The target is 8-oxo-dGTP diphosphatase from the Terrabacteria group.

Target sequence: MTEENYAPGQVDVVGAVILANGRVLAARRGASMSLAGYWEFPGGKIELDEDPQAALRREVLEELGCEIEVGPRIETTRHEYSFGTVMFTSFWATIDDGEPIASEHSELRWCTPNELSDLRWAPADLPTVERVRTLLETNST

Starting nanobody, numbered sequentially along its chain: QVQLQESGGGLVQAGGSLRLSCAVSGIPSNEYTAYWYRQAPGKQRELVAIIRPNGRAFYADSAKGRFTISRDNTKNTVYLQMDNLKPEDTAVYYCNALRNQTKYWGQGTQVTVSS

Predicted complex (target, then binder):
């Protein structure tokens, strides 16, 4: 994203697909958040002049209280909400130090690929959920 | 009633040090994770450091190597030692306590670093 291409009502968001022991971490949005009760990958907005990986480490530290190593980008998707457009960039990640603690989310859950379908995901996250499930299932025997 | 009171801010020359304090009342010391945040004029509030009840600490990239968060659970007080201060560290510093998914904020203390 460049400043010249910024559109009103568009926000660039990063999300971490945190992988441990064949499971990924899902987080349930808390009562004070928009889309309360929906599940998401942890993350948040990219700040001005901030690179996406740094934004992701910062957001995960704030939300989960742990340090992650940011891995490869999974994808960037576009979703239109009534309140604006979300450009969602997801990355694989692993925990480098600490253990996740919910600070703003109402629940954290380690999910197998099959269990991802059992959750009510935020609409912007759904394409990434499908891709992650496919990638993890393809790589297992 | 939960209260957080920051102190220890002030004016300091670049390269200097300050120690901030956050006195916490109304929450037992073993029941909250504490945070230091800062907000410079015209900028978003940003995380500086986290300390868990057992004393385990985590730092934002901007703070690593220069700042140390600590806590004294007998005084129910959280500290931020800031060394090698730079003008870009100028901000209002806030402490925050997280207990049972509820966040409690202090009023903030001003830190100003002159070049």
């Amino acid at each position: 994203m460049t400043e010249e291409n910024y559109a009103p009502g568009q926000v660039d968001v990063v999300g971490a697909v945190i992988l441990a022991n064949g499971r990924v971490l899902a987080a349930r949005r808390g009562a004070s958040m928009s889309l309360a009760g929906y599940w998401e990958f942890p993350g948040g907005k990219i700040e001005l002049d901030e690179d996406p990986q740094a934004a992701l480490r910062r957001e995960v530290l704030e939300e989960l209280g742990c340090e992650i190593e940011v891995g490869p980008r999974i994808e960037t998707t576009r979703h239109e909400y009534s309140f604006g457009t979300v450009m969602f960039t997801s990355f694989w990640a692993t925990i480098d130090d600490g253990e996740p603690i919910a600070s703003e989310h109402s629940e954290l859950r380690w999910c197998t690929p099959n269990e991802l379908s059992d959750l009510r995901w935020a609409p912007a996250d759904l394409p990434t959920v499908e891709r992650v499930r496919t990638l993890l299932e393809t790589n297992s025997t | 009633q939960v209260q957080l009171q920051e102190s220890g801010g002030g004016l300091v020359q670049a390269g200097g040090s300050l120690r901030l304090s956050c006195a916490v009342s109304g929450i037992p010391s073993n029941e909250y994770t504490a945070y230091w945040y800062r907000q410079a004029p015209g900028k978003q509030r940003e995380l500086v450091a986290i300390i868990r009840p057992n004393g385990r600490a985590f730092y934002a990239d901007s703070a690593k190597g220069r700042f140390t968060i600590s806590r004294d659970n007998t005084k129910n007080t959280v500290y931020l030692q800031m060394d090698n201060l730079k003008p870009e560290d100028t901000a209002v510093y806030y402490c925050n306590a997280l207990r049972n998914q509820t966040k409690y904020w202090g009023q903030g203390t001003q830190v100003t670093v002159s070049s």

All structures and outcomes here come from computational predictions of the binding interface, not from measurements.

Variant 1. What happens when the binder's Arg52 changes to Leu and Tyr59 to Val in CDR2, along with Gln101 to Tyr in CDR3?

Result: The variant is predicted to bind worse than its parent sequence, the starting nanobody, and has no reliable pose. Arg52 normally hydrogen-bonds to the backbone of target Gly65 and Glu99, which a leucine side chain cannot do, though any of the three changes could be responsible.

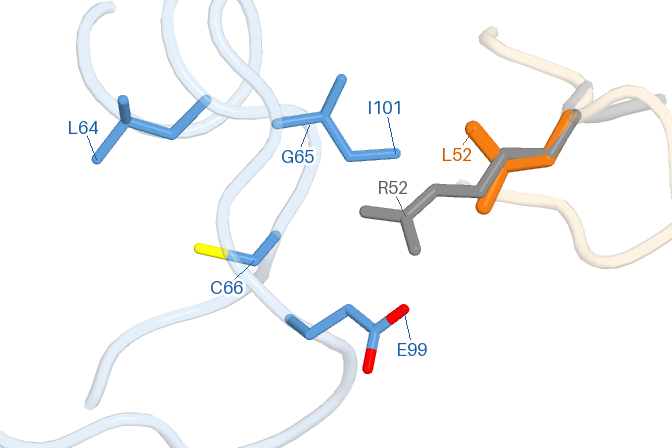
Arg52 to Leu is overlaid on the parent's pose near target Gly65, Glu99 and Ile101, with the old side chain gray, the new one orange and target residues blue. Each close-up shows one of several predicted models, with close polar atoms joined by dashes; the text goes by what most predictions agree on, which may be fewer bonds.

Variant 2. How does the binder fare with Arg56 to Ser in CDR2 and Leu98 to Ile in CDR3?

Result: Predicted binding is worse, and placement is uncertain. Serine cannot keep Arg56's salt bridge to target Asp97, while isoleucine reshapes a side chain resting against target Ser103. Either could matter.

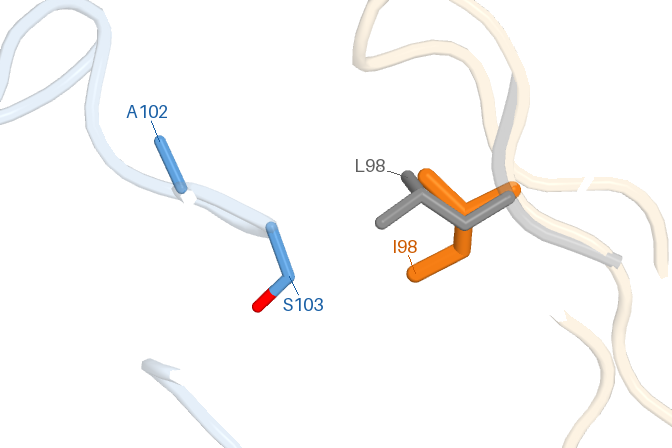
Leu98 to Ile is overlaid on the parent's pose beside target Ala102 and Ser103.

Variant 3. What about Tyr35 to Gly in CDR1, with Arg52 to Gly and Phe58 to Lys in CDR2?

Result: This combination is predicted to bind worse, with no dependable pose. The glycines remove two large side chains, including Arg52's hydrogen-bond donors. Lysine puts a charge where Phe58 lies against target Leu61, Glu67, Asp97 and Gly98.

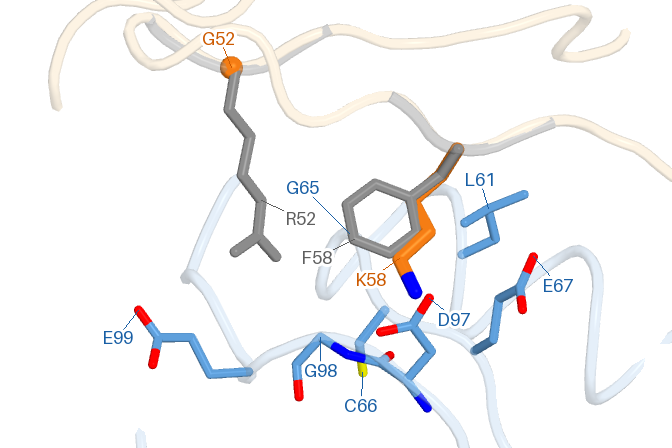
Phe58 to Lys and Arg52 to Gly are overlaid on the parent's pose near target Leu61, Gly65, Glu67 and Glu99.

Variant 4. What follows from Arg52 to Ile in CDR2, plus Leu98 to Asn and Lys103 to Tyr in CDR3?

Result: The prediction is worse binding, without a trustworthy pose. Isoleucine cannot supply Arg52's hydrogen bonds, asparagine makes a nonpolar contact polar, and tyrosine lacks the charge for Lys103's salt bridge to target Glu104. Their separate costs are unknown.

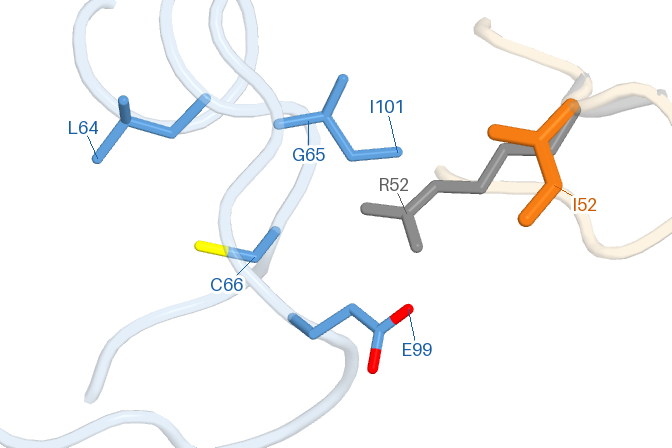
Arg52 to Ile is overlaid on the parent's pose near target Gly65, Glu99 and Ile101.

Variant 5. What does Tyr35 to Ile in CDR1 do alone?

Result: The nanobody is predicted to bind worse and cannot be placed reliably. Tyr35 only grazes target Glu62 and Ser103, so its contacts do not explain the loss.

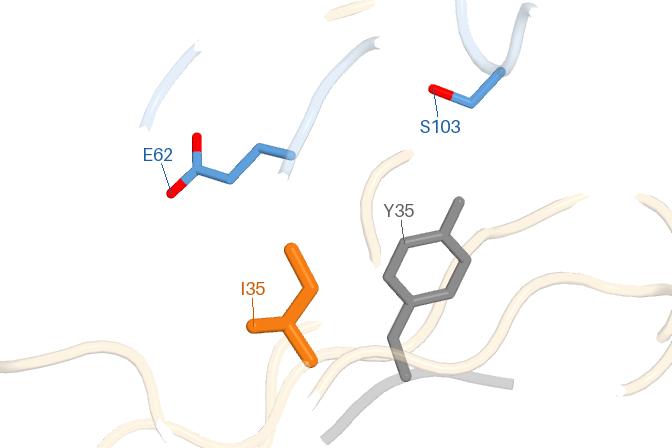
Tyr35 to Ile is shown with target Glu62 and Ser103.

Variant 6. What does Phe58 to Leu in CDR2 do alone?

Result: This variant is predicted to bind better and becomes the parent sequence. Leucine keeps the contacts with target Leu61, Glu67 and Asp97, and trades target Gly98 for Cys66. Binder Ile50 also gains packing against target Gly65, and binder Arg52 against target Glu99. The smaller side chain may let CDR2 settle closer.

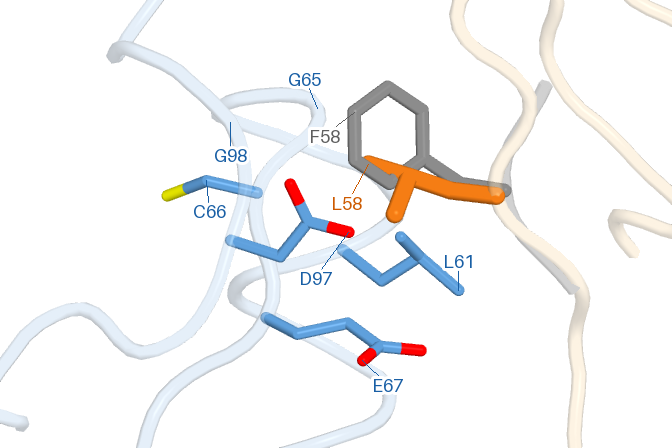
Phe58 to Leu is shown among target Leu61, Cys66, Glu67, Asp97 and Gly98.

Variant 7. How do Thr33 to Val in CDR1 and Tyr59 to Met in CDR2 fare together?

Result: Better binding is predicted, and both changes are carried forward. Valine sits against target Ile101 as threonine did, and replacing a hydroxyl with a methyl may suit that nonpolar neighbor. Methionine, like tyrosine, only brushes target Leu61 and Glu67. Binder Arg52 loses its packing against target Glu99, so the contacts offer no clear explanation for the gain.

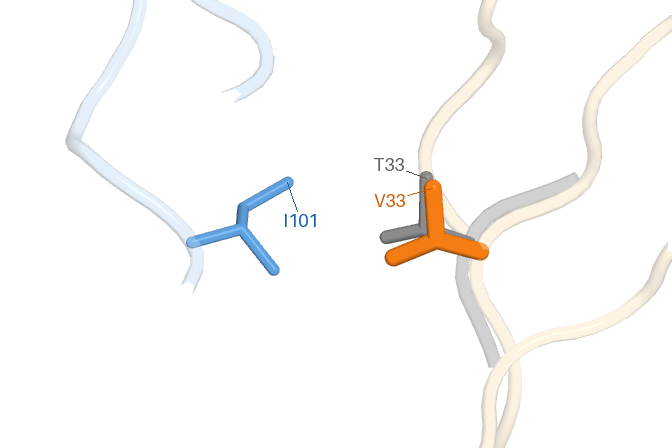
Thr33 to Val is shown beside target Ile101.

Variant 8. What happens with Tyr35 to Arg, Ile50 to Leu and Gln101 to Leu, one in each CDR?

Result: Predicted binding is far worse, and no reliable pose emerges. In the parent sequence, Gln101 hydrogen-bonds to the backbone of target His105 and Ser106. Leucine's side chain cannot, which is a plausible but unisolated cause.

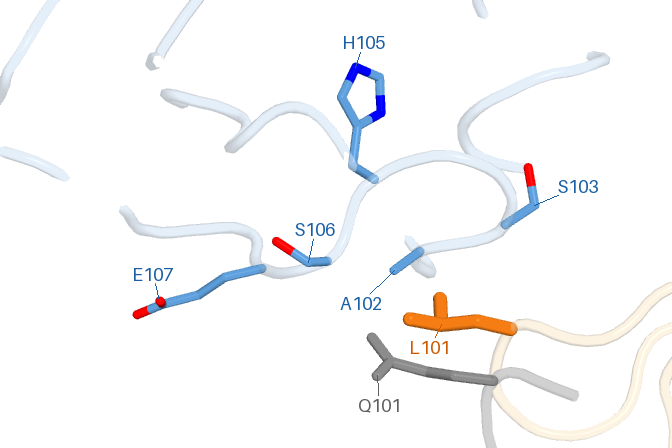
Gln101 to Leu is shown near target Ala102, His105 and Ser106.

Variant 9. What if Tyr35 to Arg and Ile50 to Leu come with Leu58 to Ser in CDR2?

Result: This set is predicted to bind better, and all three changes enter the parent sequence. Ser58 keeps only the contact with target Glu67, Leu50 keeps target Gly65 but leaves Leu61, and Arg35 just skims target Glu62 and Ser103. The backbone of binder Met59 gains a hydrogen bond to target Glu67, perhaps because serine makes room. Binder Gln101 loses its bond to target Ser106, so that bond alone seems unlikely to explain variant 8.

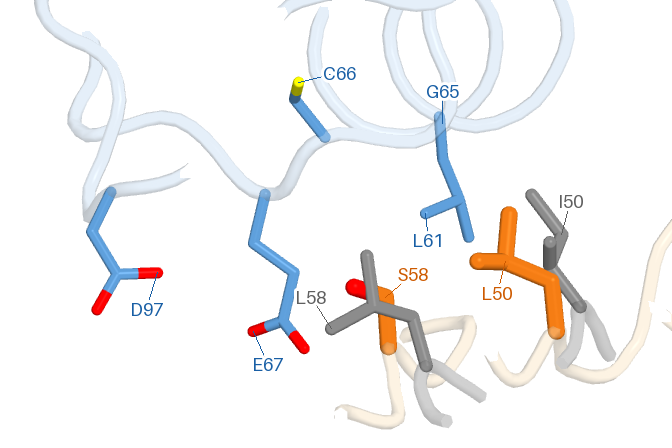
Leu58 to Ser and Ile50 to Leu are shown with target Leu61, Gly65 and Glu67.

Variant 10. What comes of Ser29 to Ala in CDR1, Arg56 to Pro in CDR2 and Arg99 to Lys in CDR3?

Result: The variant is predicted to bind far worse, and its pose shifts. Proline loses Arg56's packing and salt bridge with target Asp97, and binder Ser58 leaves target Glu67. Binder positions 29 and 99 make no consistent contact before or after.

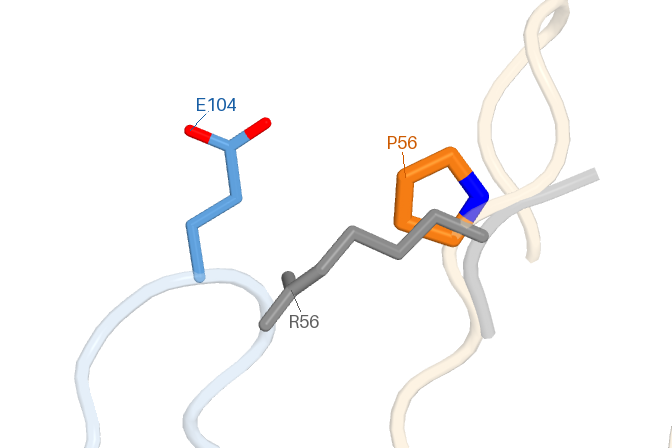
Arg56 to Pro is shown with target Glu104, with the parent binder overlaid on the variant's pose.

Variant 11. How does Gln101 to Leu in CDR3 fare by itself?

Result: Far worse binding is predicted, with no dependable placement. Gln101 now only brushes target Ala102, His105 and Ser106, so its contacts hardly explain so large a loss. Its polar amide may suit this stretch of the target better than a hydrocarbon does.

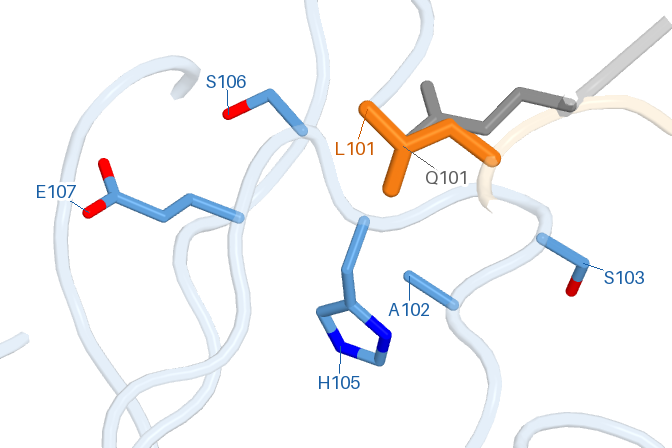
Gln101 to Leu is shown beside target Ala102, Ser103, His105 and Ser106.

Variant 12. What about just Ser29 to Ala and Arg56 to Pro?

Result: The pair is predicted to bind far worse, so the loss seen in variant 10 does not require Lys99. Binder position 29 still has no steady partner, while position 56 again loses its hold on target Asp97.

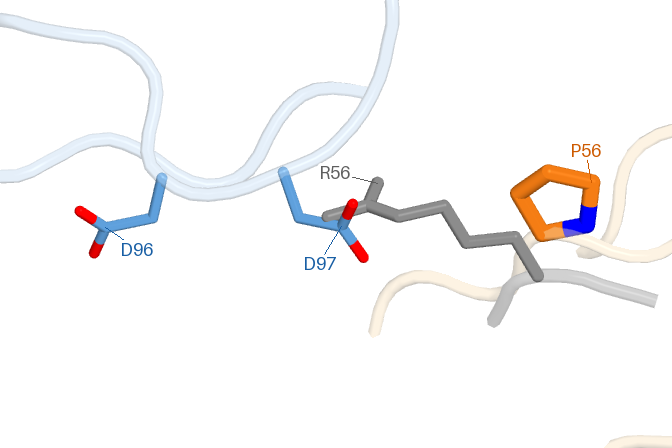
Arg56 to Pro is shown near target Asp96 and Asp97.

Variant 13. What happens when CDR2 takes Leu50 to Arg, Arg52 to Gln and Ser58 to Arg?

Result: Binding is predicted to be much worse, and the pose is unresolved. The new arginines may crowd target Gly65 and Glu67. Glutamine can donate hydrogen bonds, but may be too short to reach Arg52's backbone partners.

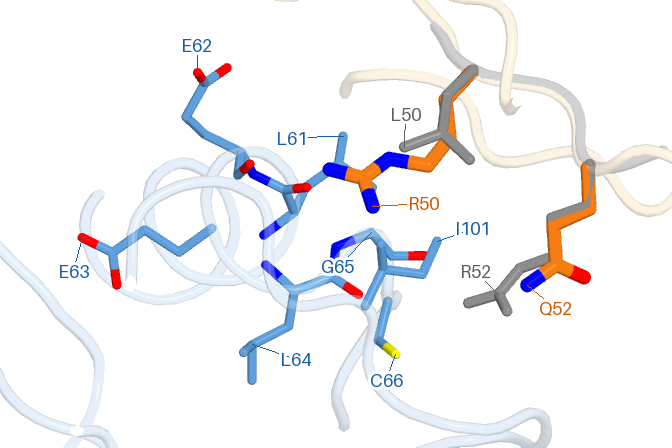
Arg52 to Gln and Leu50 to Arg are overlaid on the parent's pose near target Leu61, Gly65 and Ile101.

Variant 14. And when CDR2 takes Leu50 to Val, Arg56 to Pro and Ala57 to Gly?

Result: This variant is predicted to bind far worse, with no reliable pose. Proline removes the charge that pairs with target Asp97. Valine may also fall short of target Gly65, and glycine may loosen the binder's backbone near target Glu67.

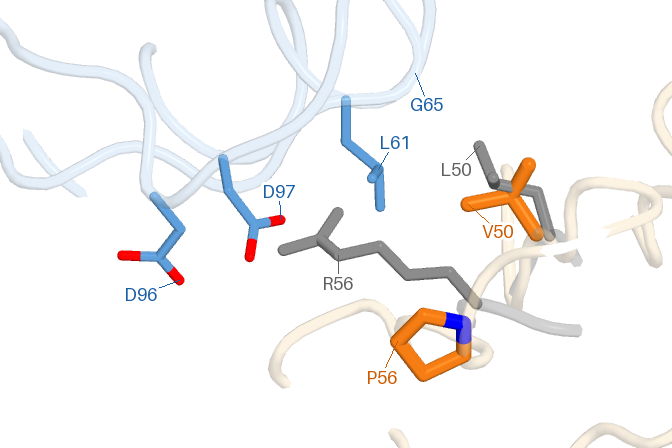
Leu50 to Val and Arg56 to Pro are overlaid on the parent's pose near target Gly65 and Asp97.

Variant 15. What does Ser29 to Ala in CDR1 do alone?

Result: Predicted binding is about the same, and the parent sequence keeps serine. Neither side chain steadily touches the target. This points to Arg56 to Pro as the cause in variant 12, through the lost salt bridge, proline's backbone constraint, or both.

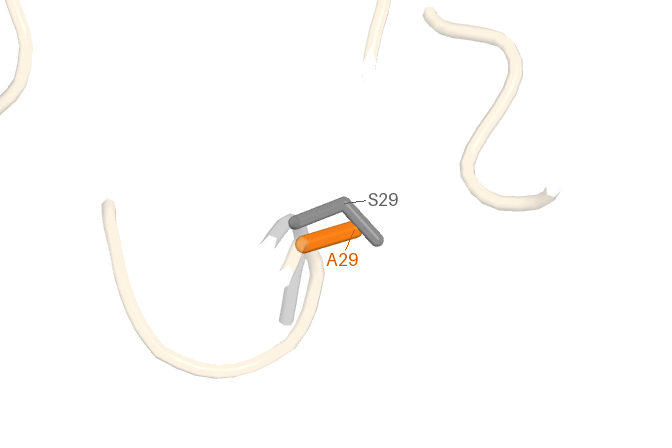
Ser29 to Ala is shown with no target residue near enough to draw.

Variant 16. What follows from Arg52 to Leu in CDR2, with Leu98 to Tyr and Lys103 to Gly in CDR3?

Result: The prediction is far worse binding and uncertain placement. The side chains that bond to target Gly65, Glu99 and Glu104 are gone, and a bulky ring replaces the leucine beside target Ser103. No single change can be blamed.

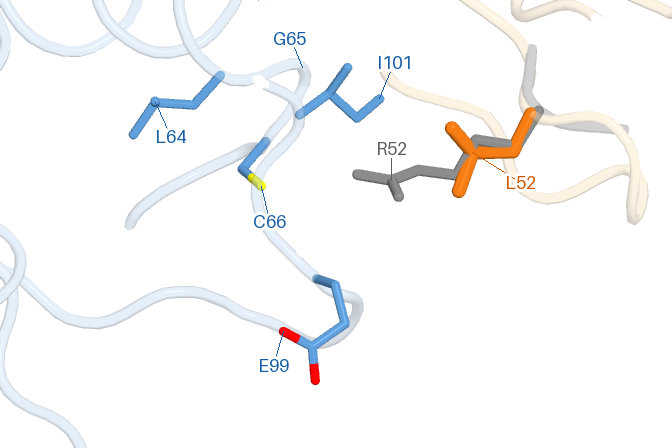
Arg52 to Leu is overlaid on the parent's pose beside target Gly65, Glu99 and Ile101.

Variant 17. How do Arg99 to Lys and Gln101 to Leu fare together in CDR3?

Result: The variant is predicted to bind far worse. Lys99, like arginine, makes no consistent contact. Leu101 does rest against target Ala102 and Ser103, so the contacts do not explain the loss, but variant 11 suggests that this leucine is responsible.

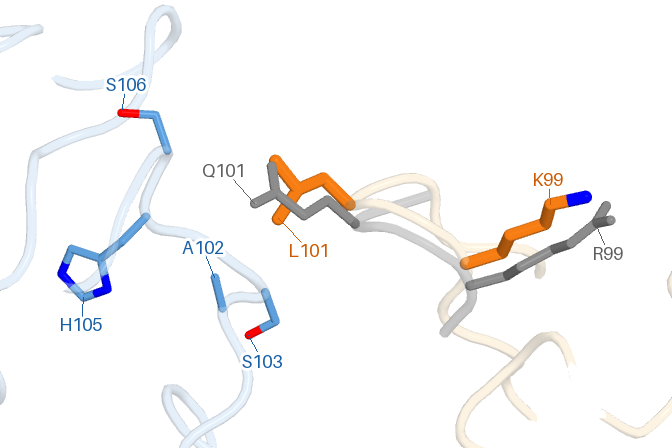
Gln101 to Leu and Arg99 to Lys are shown with target Ala102, Ser103, His105 and Ser106.

The best design overall is variant 9, which has a confidently modelled interface and is predicted to bind far better than the starting nanobody. It carries Thr33 to Val, Tyr35 to Arg, Ile50 to Leu, Phe58 to Ser (by way of Leu) and Tyr59 to Met.

Final sequence: QVQLQESGGGLVQAGGSLRLSCAVSGIPSNEYVARWYRQAPGKQRELVALIRPNGRASMADSAKGRFTISRDNTKNTVYLQMDNLKPEDTAVYYCNALRNQTKYWGQGTQVTVSS

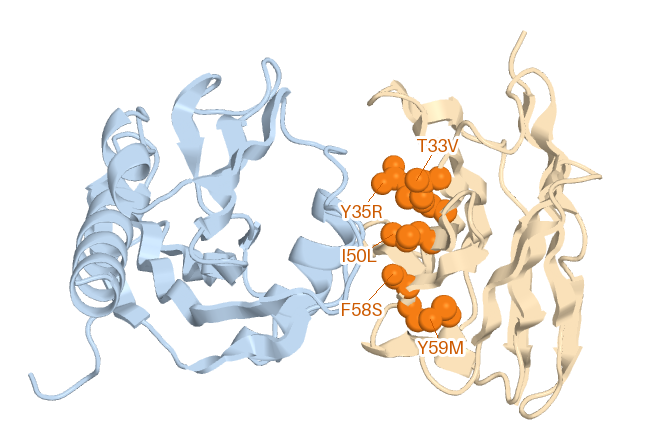
The final complex shows the target in pale blue and the binder in pale orange, with side chains that differ from the start as orange spheres.

The predictions favor a binder that complements this target's mostly acidic patch and exposed loop backbone. Binder Arg56, Lys64 and Lys103 pair with target Asp97, Glu67 and Glu104, respectively, and binder Asp61 pairs with target Arg57. Binder Arg52 hydrogen-bonds to the backbone of target Gly65 and Glu99. Of these, Arg56 has the clearest support: Arg52 and Lys103 change only alongside other residues, and framework Asp61 and Lys64 are untested.

Around those charges, the predictions favor modest nonpolar side chains: Val33 against target Ile101, Leu50 against target Gly65 and Leu98 against target Ser103. Framework Leu47 and Tyr37, also untested, cover target Leu61 and Glu62. Binder position 58 appears to prefer something small and uncharged, next to the backbone hydrogen bond from Met59 to target Glu67.

The predictions argue against leucine in place of Gln101, proline at binder position 56 and isoleucine at 35. With less certainty, they also disfavor replacing Arg52 or putting long, charged side chains at binder positions 50 and 58.